# Mutations in a minibinder against a DUF6778 family protein

The target was a DUF6778 family protein from Paracoccaceae, possibly a single domain of it. Its site combined a loop rich in aromatic residues, neighboring strands and a hydrophobic N-terminal helical stretch. All structures were computer models, and every binding effect was predicted from them, not measured.

Target sequence: MKGIKSLAFGAMLVLISACSDAPFGFVHLPAAENQIRVDKGAETQPAYDIRGAEVSVPRALSVSEENQIYPWADIVWRGDPPGDRYDQVAAIFQEAATELSDRMTAGAPVVMEIEVRGFHALTEKARYGYGGNYSISFDIALRDAASGAEVRPVERVNIVEPAAWGQQAADNEARGLTQKVMVTRLIVQAIERHLSRPLRPGA

Starting binder sequence: EKEVEDLTDEELAELAKRLEEVVERYDKNNKSLFLHRAFKVFKSFGLSKDAGKEVLKELVEAYGLDQMLLEMQFGDN

Here is the predicted structure of the unmutated complex.
């Protein structure tokens, strides 16, 4: 059934829940939304001419094909017919990259290097029964389109956004607003927003 | 990947602390966000899928959380 450490962990949780103020020290969470201060006066708005993307979806990422409400995997994508989910996720990022290349046409000519870290969309069970979030995580860097030299270092982008579900999802499907359309838009928006921010100093 | 038995006592204490923070943000109307946050914690400790499910079961029991959280991960027959 449970190992010895699993039983000890369960006992530790019970002690913590029974005494909320106590022995683990109630850590004051720093206001996480606080105080990313963009230094000023010297702030430069970057501009890029997006020429393309190199998208990697590592096969070490776990995939779930299960129609559970929230399957435990790095990749959950049922918005395409059964097939290679790594290739299907890569194709979504390439479509997002095509959109970005049409929208971001002025500035330093660059290629995006993208490595997907997680891609969790809704199963049918979640989409039509319980709801959920899109959870998409990736690393992104920019390289000079001609030389390959680093223009922007690797940075992590995370997307966690509520997904339409129930009748709203059904109505959206009838209008062609599929999960694929929605996640593609989220990726485009997240990358565009990310690349519009100044580089962090000291990189 | 690790099982719970592979964690040191220090790692177990930190895991419990991080999960308490996730429980403090629990919104009964957004269970999938709770599961997302818990999964990130489990992954940051390198836990296997089975270990993470085991820890989730203990977490739900210890804090009296909604059993639906387990159904969302494991399904039912």
């Amino acid at each position: 059934m449970k190992g010895i450490k699993s039983l000890a962990f369960g006992a530790m949780l019970v002690l913590i829940s029974a005494c909320s103020d106590a022995p683990f020290g109630f850590v004051h969470l720093p206001a996480a939304e606080n105080q990313i201060r963009v230094d000023k006066g010297a702030e430069t708005q970057p501009a890029y001419d997006i020429r393309g993307a190199e998208v990697s979806v590592p096969r070490a990422l776990s995939v779930s094909e299960e129609n559970q409400i929230y399957p435990w995997a790095d990749i959950v994508w049922r918005g395409d017919p059964p097939g290679d989910r790594y290739d299907q996720v890569a194709a979504i990022f390439q479509e997002a990259a095509t959109e970005l290349s049409d929208r971001m046409t002025a500035g330093a000519p660059v290629v995006m290097e993208i490595e997907v870290r997680g891609f969790h969309a809704l199963t049918e069970k979640a989409r039509y029964g319980y709801g959920g979030n899109y959870s998409i995580s990736f690393d992104i860097a920019l390289r000079d389109a001609a030389s390959g030299a680093e223009v922007r270092p690797v940075e992590r982008v995370n997307i966690v956004e509520p997904a339409a579900w129930g009748q709203q999802a059904a109505d959206n499907e009838a209008r062609g607003l599929t999960q694929k359309v929605m996640v593609t838009r989220l990726i485009v928006q997240a990358i565009e927003r990310h690349l519009s921010r100044p580089l962090r100093p000291g990189a | 990947e690790k099982e719970v038995e592979d964690l040191t006592d220090e790692e177990l204490a930190e895991l419990a602390k991080r999960l308490e923070e996730v429980v403090e943000r629990y919104d009964k109307n957004n269970k999938s966000l709770f599961l997302h946050r818990a999964f990130k914690v489990f992954k940051s400790f390198g836990l296997s899928k089975d270990a993470g499910k085991e820890v989730l079961k203990e977490l739900v029991e210890a804090y009296g959380l909604d059993q639906m959280l387990l159904e969302m991960q494991f399904g039912d027959n």

The binder had 77 residues and four helices. Helices 1 and 3 lay against the target's N-terminal stretch around F9, while helices 2 and 4 met the target loop bearing Y70 and W72. Each mutant was built on the baseline, the best design so far, and compared with it.

## 1. V55->I

In comparison to the baseline, the binder carrying V55->I showed essentially no change in predicted affinity. Valine in helix 3 packed against target F9, and isoleucine did the same, so the extra carbon found no new partner. The starting design remained the baseline.

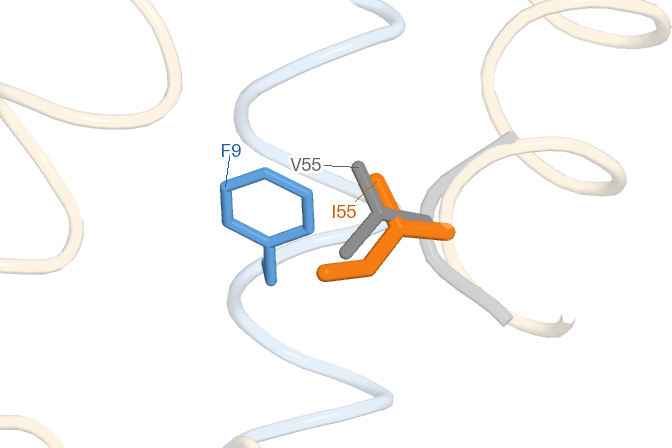
V55->I beside target F9, with the old side chain gray, the new one orange and target residues blue. In every panel, a dashed line is a polar contact in that particular model; only those that persist from model to model count as bonds in the text.

## 2. H36->N/K40->Q

When the binder took on H36->N/K40->Q, the result was little change in modelled binding. In helix 2, H36 had hydrogen-bonded to target S135 and packed on V160. The smaller asparagine lost that packing but bonded to both target Y70 and S135, plausibly an even trade. Neither residue at position 40 made steady contact. The pose shifted, and the pair was not kept.

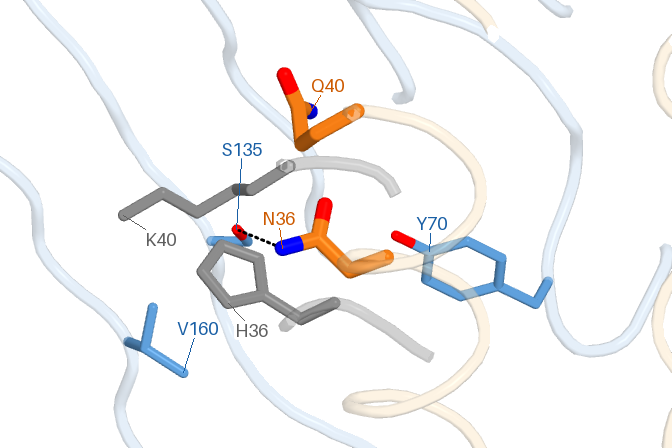
H36->N/K40->Q with target Y70, S135 and V160.

## 3. L15->I/H36->N

Predicted affinity following L15->I/H36->N, with the baseline as reference, was maintained. Isoleucine in helix 1 packed on target F9 as leucine had. N36 again preserved the hydrogen bond to target S135 and gave up V160, suggesting that a small polar residue sufficed in this pose. Neither mutation was carried forward.

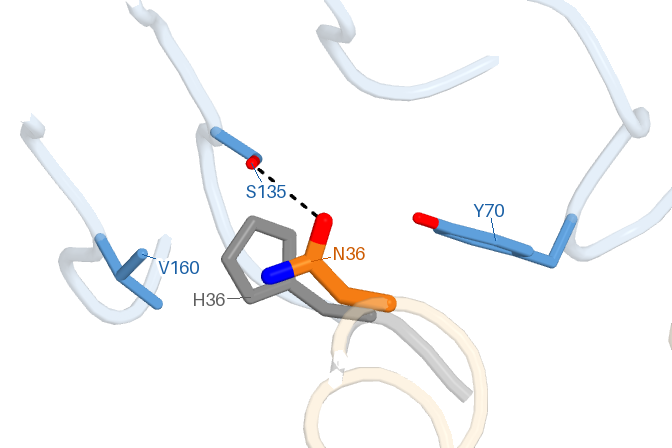
H36->N with target Y70, S135 and V160.

## 4. L19->A/E24->Y

What L19->A/E24->Y did, basically, was leave predicted binding as it was. Both positions lay in helix 1. Alanine lost the leucine's faint contact with target F9, while tyrosine packed against target F24 and F26, where glutamate had only grazed F26. The added aromatic contact brought no net benefit in this pairing, and the baseline stood.

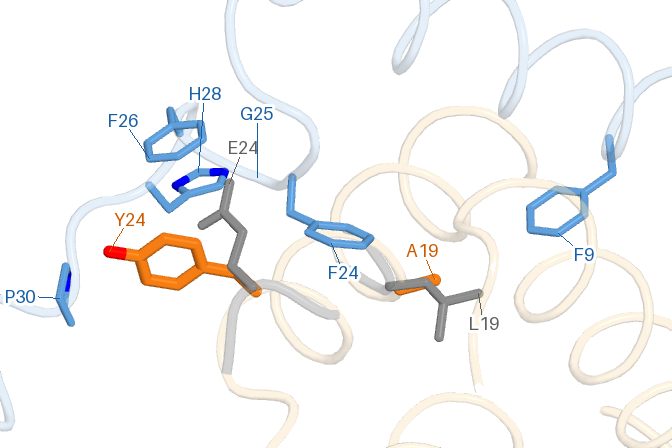
L19->A/E24->Y with target F9, F24, F26 and nearby residues.

## 5. E58->L/Y63->Q

In the model, E58->L/Y63->Q rendered the binder no more or less sticky toward the target. In helix 3, leucine gave up the glutamate's salt bridge to target K2 and packing on G10, and only brushed F9 and L13. Glutamine retained the tyrosine's contact with target S17, added I16 and hydrogen-bonded to the L13 backbone. Losses and gains may have cancelled, and the pair was set aside.

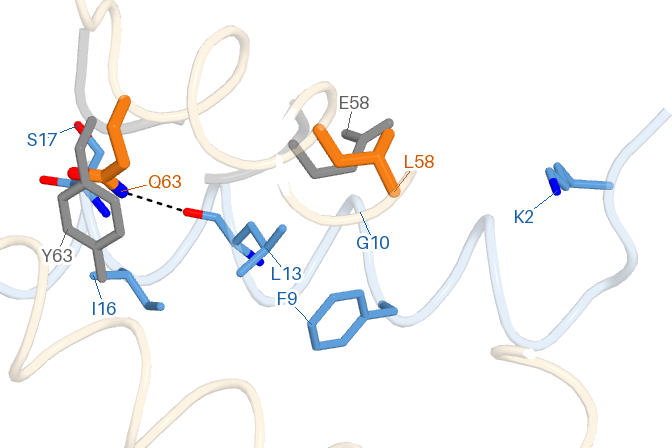
E58->L/Y63->Q with target K2, F9, G10, L13, I16 and S17.

## 6. E58->F

Relative to the baseline, the binder carrying E58->F showed about the same computed affinity. Phenylalanine replaced the salt bridge to target K2 with packing on target S6 and F9. Together with the previous mutant, this suggested that the charge at position 58 was dispensable. The baseline was unchanged.

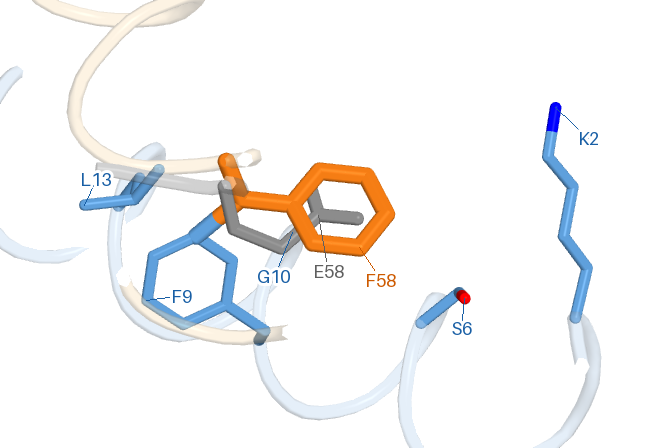
E58->F with target K2, S6, F9, G10 and L13.

## 7. F74->I

With F74->I in the binder, the result was no appreciable change in predicted binding. The helix 4 phenylalanine had only skimmed target Q68, and isoleucine skimmed Q68 and K125 in a shifted pose. There was apparently little packing to lose here. The mutation was not adopted.

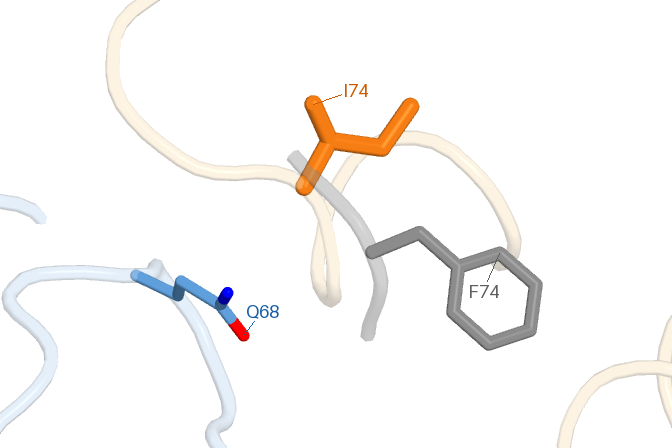
F74->I next to target Q68.

## 8. K28->P/K49->R

Predicted affinity following K28->P/K49->R increased greatly over the baseline. In helix 3, arginine kept the lysine's packing on target W72 and added a salt bridge to E66, as suits its long, positively charged side chain. Loop residue K28 had made no steady contact, and proline just touched target Y130, though it may also have stiffened the loop.

The pose shifted: binder H36 gained a hydrogen bond and packing with target Y70, binder F39 reached target A73, and binder L12 and L15 left target F9. This mutant could not apportion credit between its mutations. Both entered the new baseline.

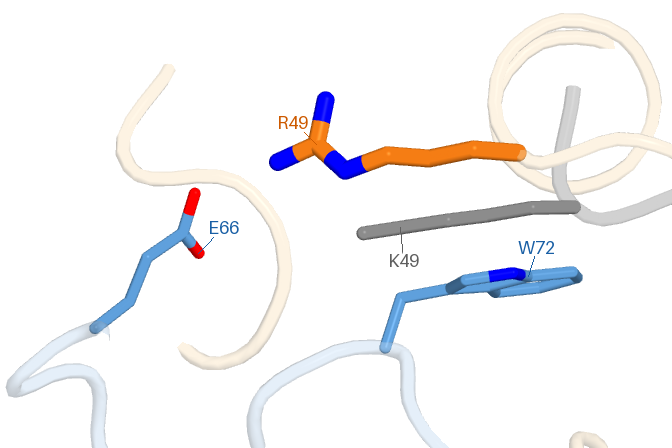
K49->R with target E66 and W72.

## 9. F39->M/Y63->M

What F39->M/Y63->M did was sharply reduce predicted binding. The F39 ring in helix 2 had covered target W72, A73 and D74, whereas methionine packed on Y70 and W72. M63 lost the tyrosine's hydrogen bond to the target I16 backbone but packed on L13, I16 and S17. As the pose moved, binder K43 also stopped packing on target D74. Poorer coverage of that loop was a plausible cause, although neither mutation was isolated. Both were discarded.

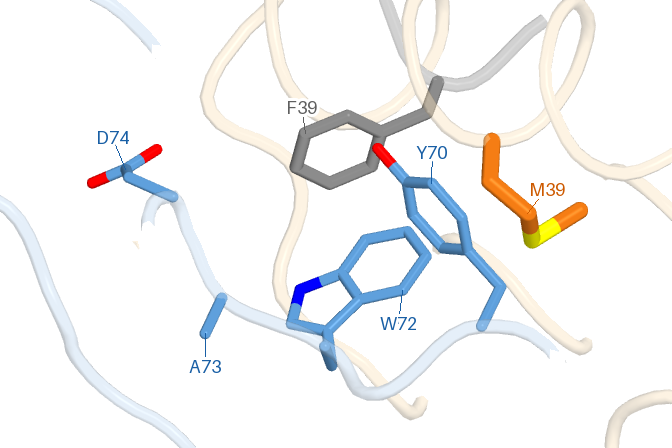
F39->M with target Y70, W72, A73 and D74.

## 10. N30->E/K40->Q

The mutations N30->E/K40->Q made the modelled binder far less sticky toward the target. Loop residue N30 had hydrogen-bonded to target N133, but the longer, charged glutamate found no steady partner. Q40 lost the lysine's marginal contact with target N158. The pose shifted, removing the packing of binder F39 and K43 on target D74 and the backbone bond from binder M72 to target I69. Because K40->Q had been tolerated in mutant 2, N30->E was the likelier cause, though the baseline had since changed. The pair was dropped.

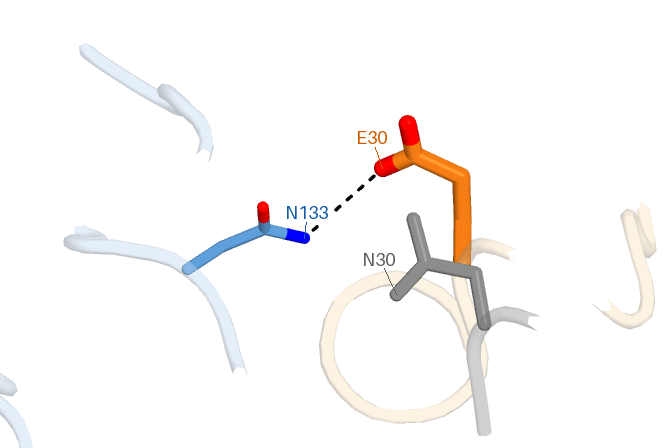
N30->E near target N133.

## 11. E54->K

Compared with the baseline, the binder carrying E54->K showed no real change in predicted affinity. The helix 3 glutamate had only grazed target I4, and lysine made no lasting contact in a shifted pose. Charge reversal was probably tolerated because the position was peripheral. The baseline stayed.

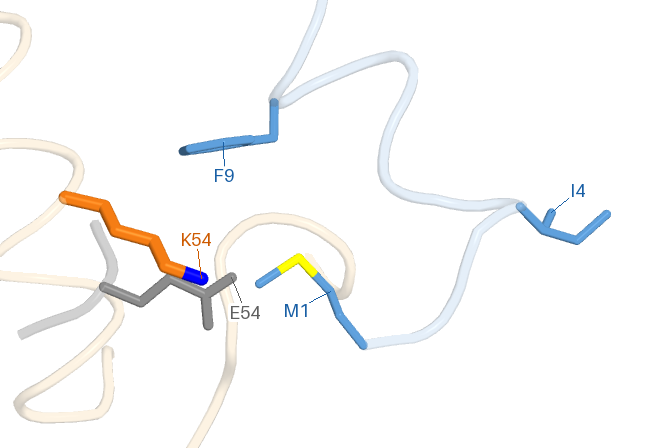
E54->K with target M1, I4 and F9.

## 12. E20->A/H36->N

When the binder took on E20->A/H36->N, the result was a loss of predicted binding. In helix 1, E20 had lightly touched target I16 and C19, and alanine brushed only I16. N36 hydrogen-bonded to target Y70 and S135 but lacked the histidine ring's packing on them, and the pose shifted. Asparagine had been tolerated in mutants 2 and 3, so either the ring mattered more in the newer baseline or E20->A carried a cost. Neither was kept.

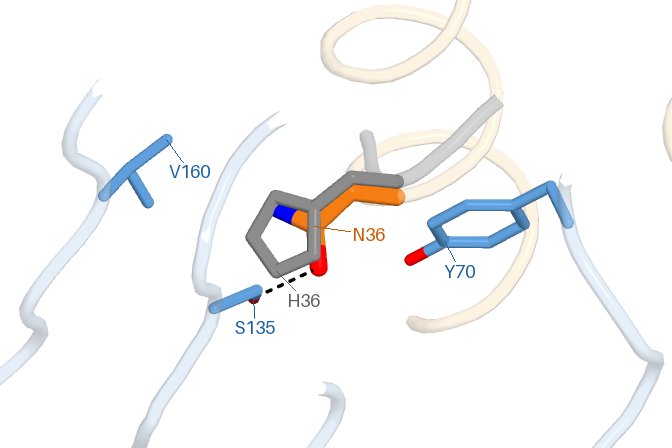
H36->N with target Y70, S135 and V160.

## 13. Q73->M

Computed affinity following Q73->M, with the baseline as reference, increased. The helix 4 glutamine had packed on target Y70 and W72 and hydrogen-bonded to the Y70 backbone. Methionine gave up the bond and kept the packing. Its flexible, nonpolar side chain probably suited the aromatic rings better than an amide, which is costly to strip of water. This mutant became the baseline.

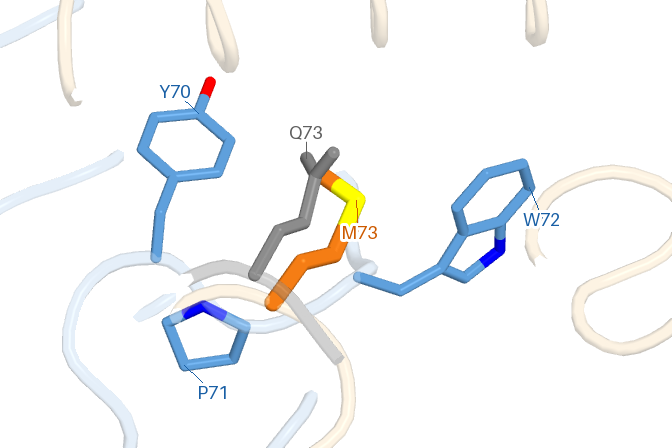
Q73->M with target Y70, P71 and W72.

## 14. H36->Y/V55->G

What H36->Y/V55->G did was severely reduce predicted binding. H36 had hydrogen-bonded to target Y70 and S135 and packed on them and V160, while V55 had packed on target I4. The mutant could not be placed reliably on the target, so its contacts were unknown. Tyrosine may have crowded the histidine's site, or glycine may have weakened helix 3 while removing its packing. The pair was rejected.

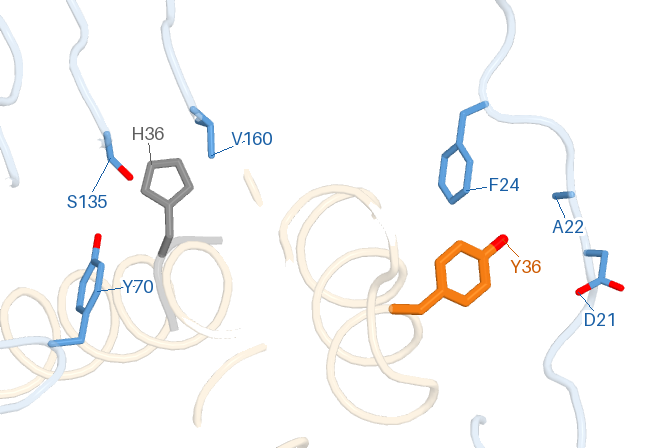
H36->Y laid onto the earlier design's pose, with target Y70, S135, V160 and nearby residues.

## 15. R49->K

In the model, R49->K left the binder about as sticky toward the target as the baseline. The restored lysine packed on target W72 but lost the salt bridge to E66, and the pose shifted. That bridge therefore seemed unnecessary here, which hinted that K28->P had contributed to the gain in mutant 8. The baseline retained R49.

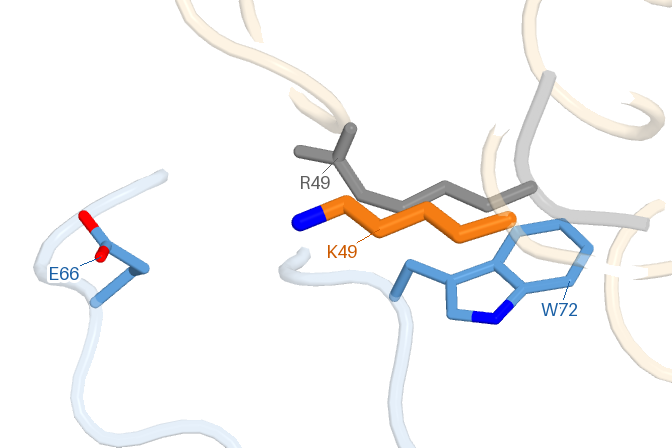
R49->K with target E66 and W72.

## 16. M72->T

In comparison to the baseline, the binder carrying M72->T showed a large loss of predicted affinity. Like methionine, threonine in helix 4 packed on target I69 and made backbone hydrogen bonds with I69 and Y70, so the local contacts did not explain the drop. The pose did shift, costing binder H36 its bond to target S135 and binder E58 its packing on target I4. A short, β-branched residue may have supported the helix poorly. M72 was retained.

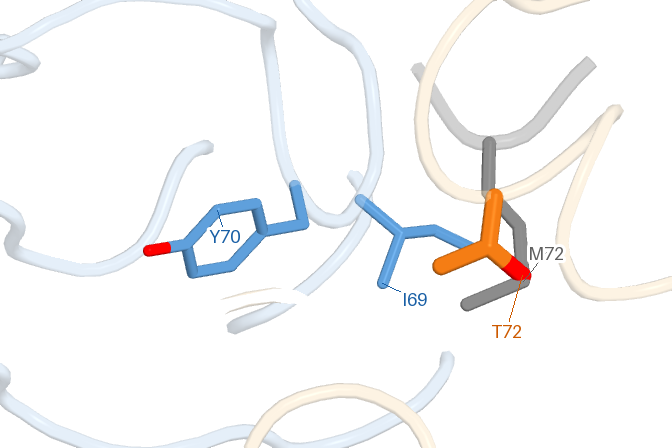
M72->T with target I69 and Y70.

## The best design and what the target favored

The best design was mutant 13, carrying K28->P/K49->R/Q73->M. Its modelled interface was confident, and its predicted binding was far better than that of the start.

Final binder sequence: EKEVEDLTDEELAELAKRLEEVVERYDPNNKSLFLHRAFKVFKSFGLSRDAGKEVLKELVEAYGLDQMLLEMMFGDN

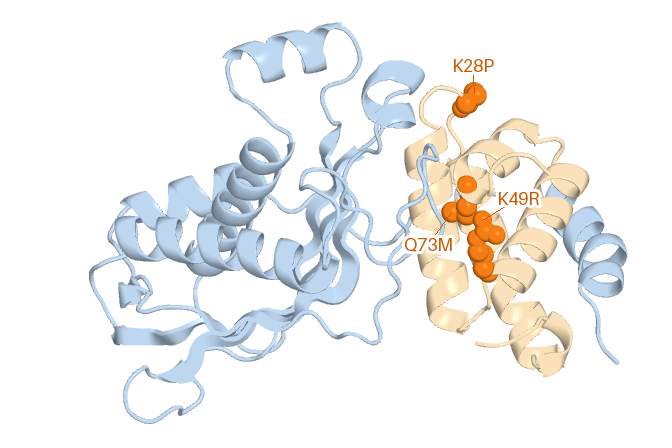
The final complex, with the target pale blue, the binder pale orange and the side chains that differ from the start as orange spheres.

The predictions favored close packing on the target loop from I69 to D74. Binder L35, F39, F42, M73 and F74 supplied nonpolar cover around target Y70 and W72, and M72 joined the loop through its backbone. Single mutations supported methionine over threonine at 72 and over glutamine at 73. Position 49 accepted either arginine or lysine against target W72, and P28 was worth retaining, although it was never tested alone.

Beside this core, the models favored neutral hydrogen-bonding residues, with binder N30 facing target N133 and H36 facing target Y70 and S135, while binder K43 paired with target D74. Changes at binder 54 and 58, facing the target's N-terminal stretch, made little predicted difference. The clearest mutation to avoid was M72->T. The predictions also disfavored F39->M/Y63->M, N30->E/K40->Q, H36->Y/V55->G and, less strongly, E20->A/H36->N, though only as pairs.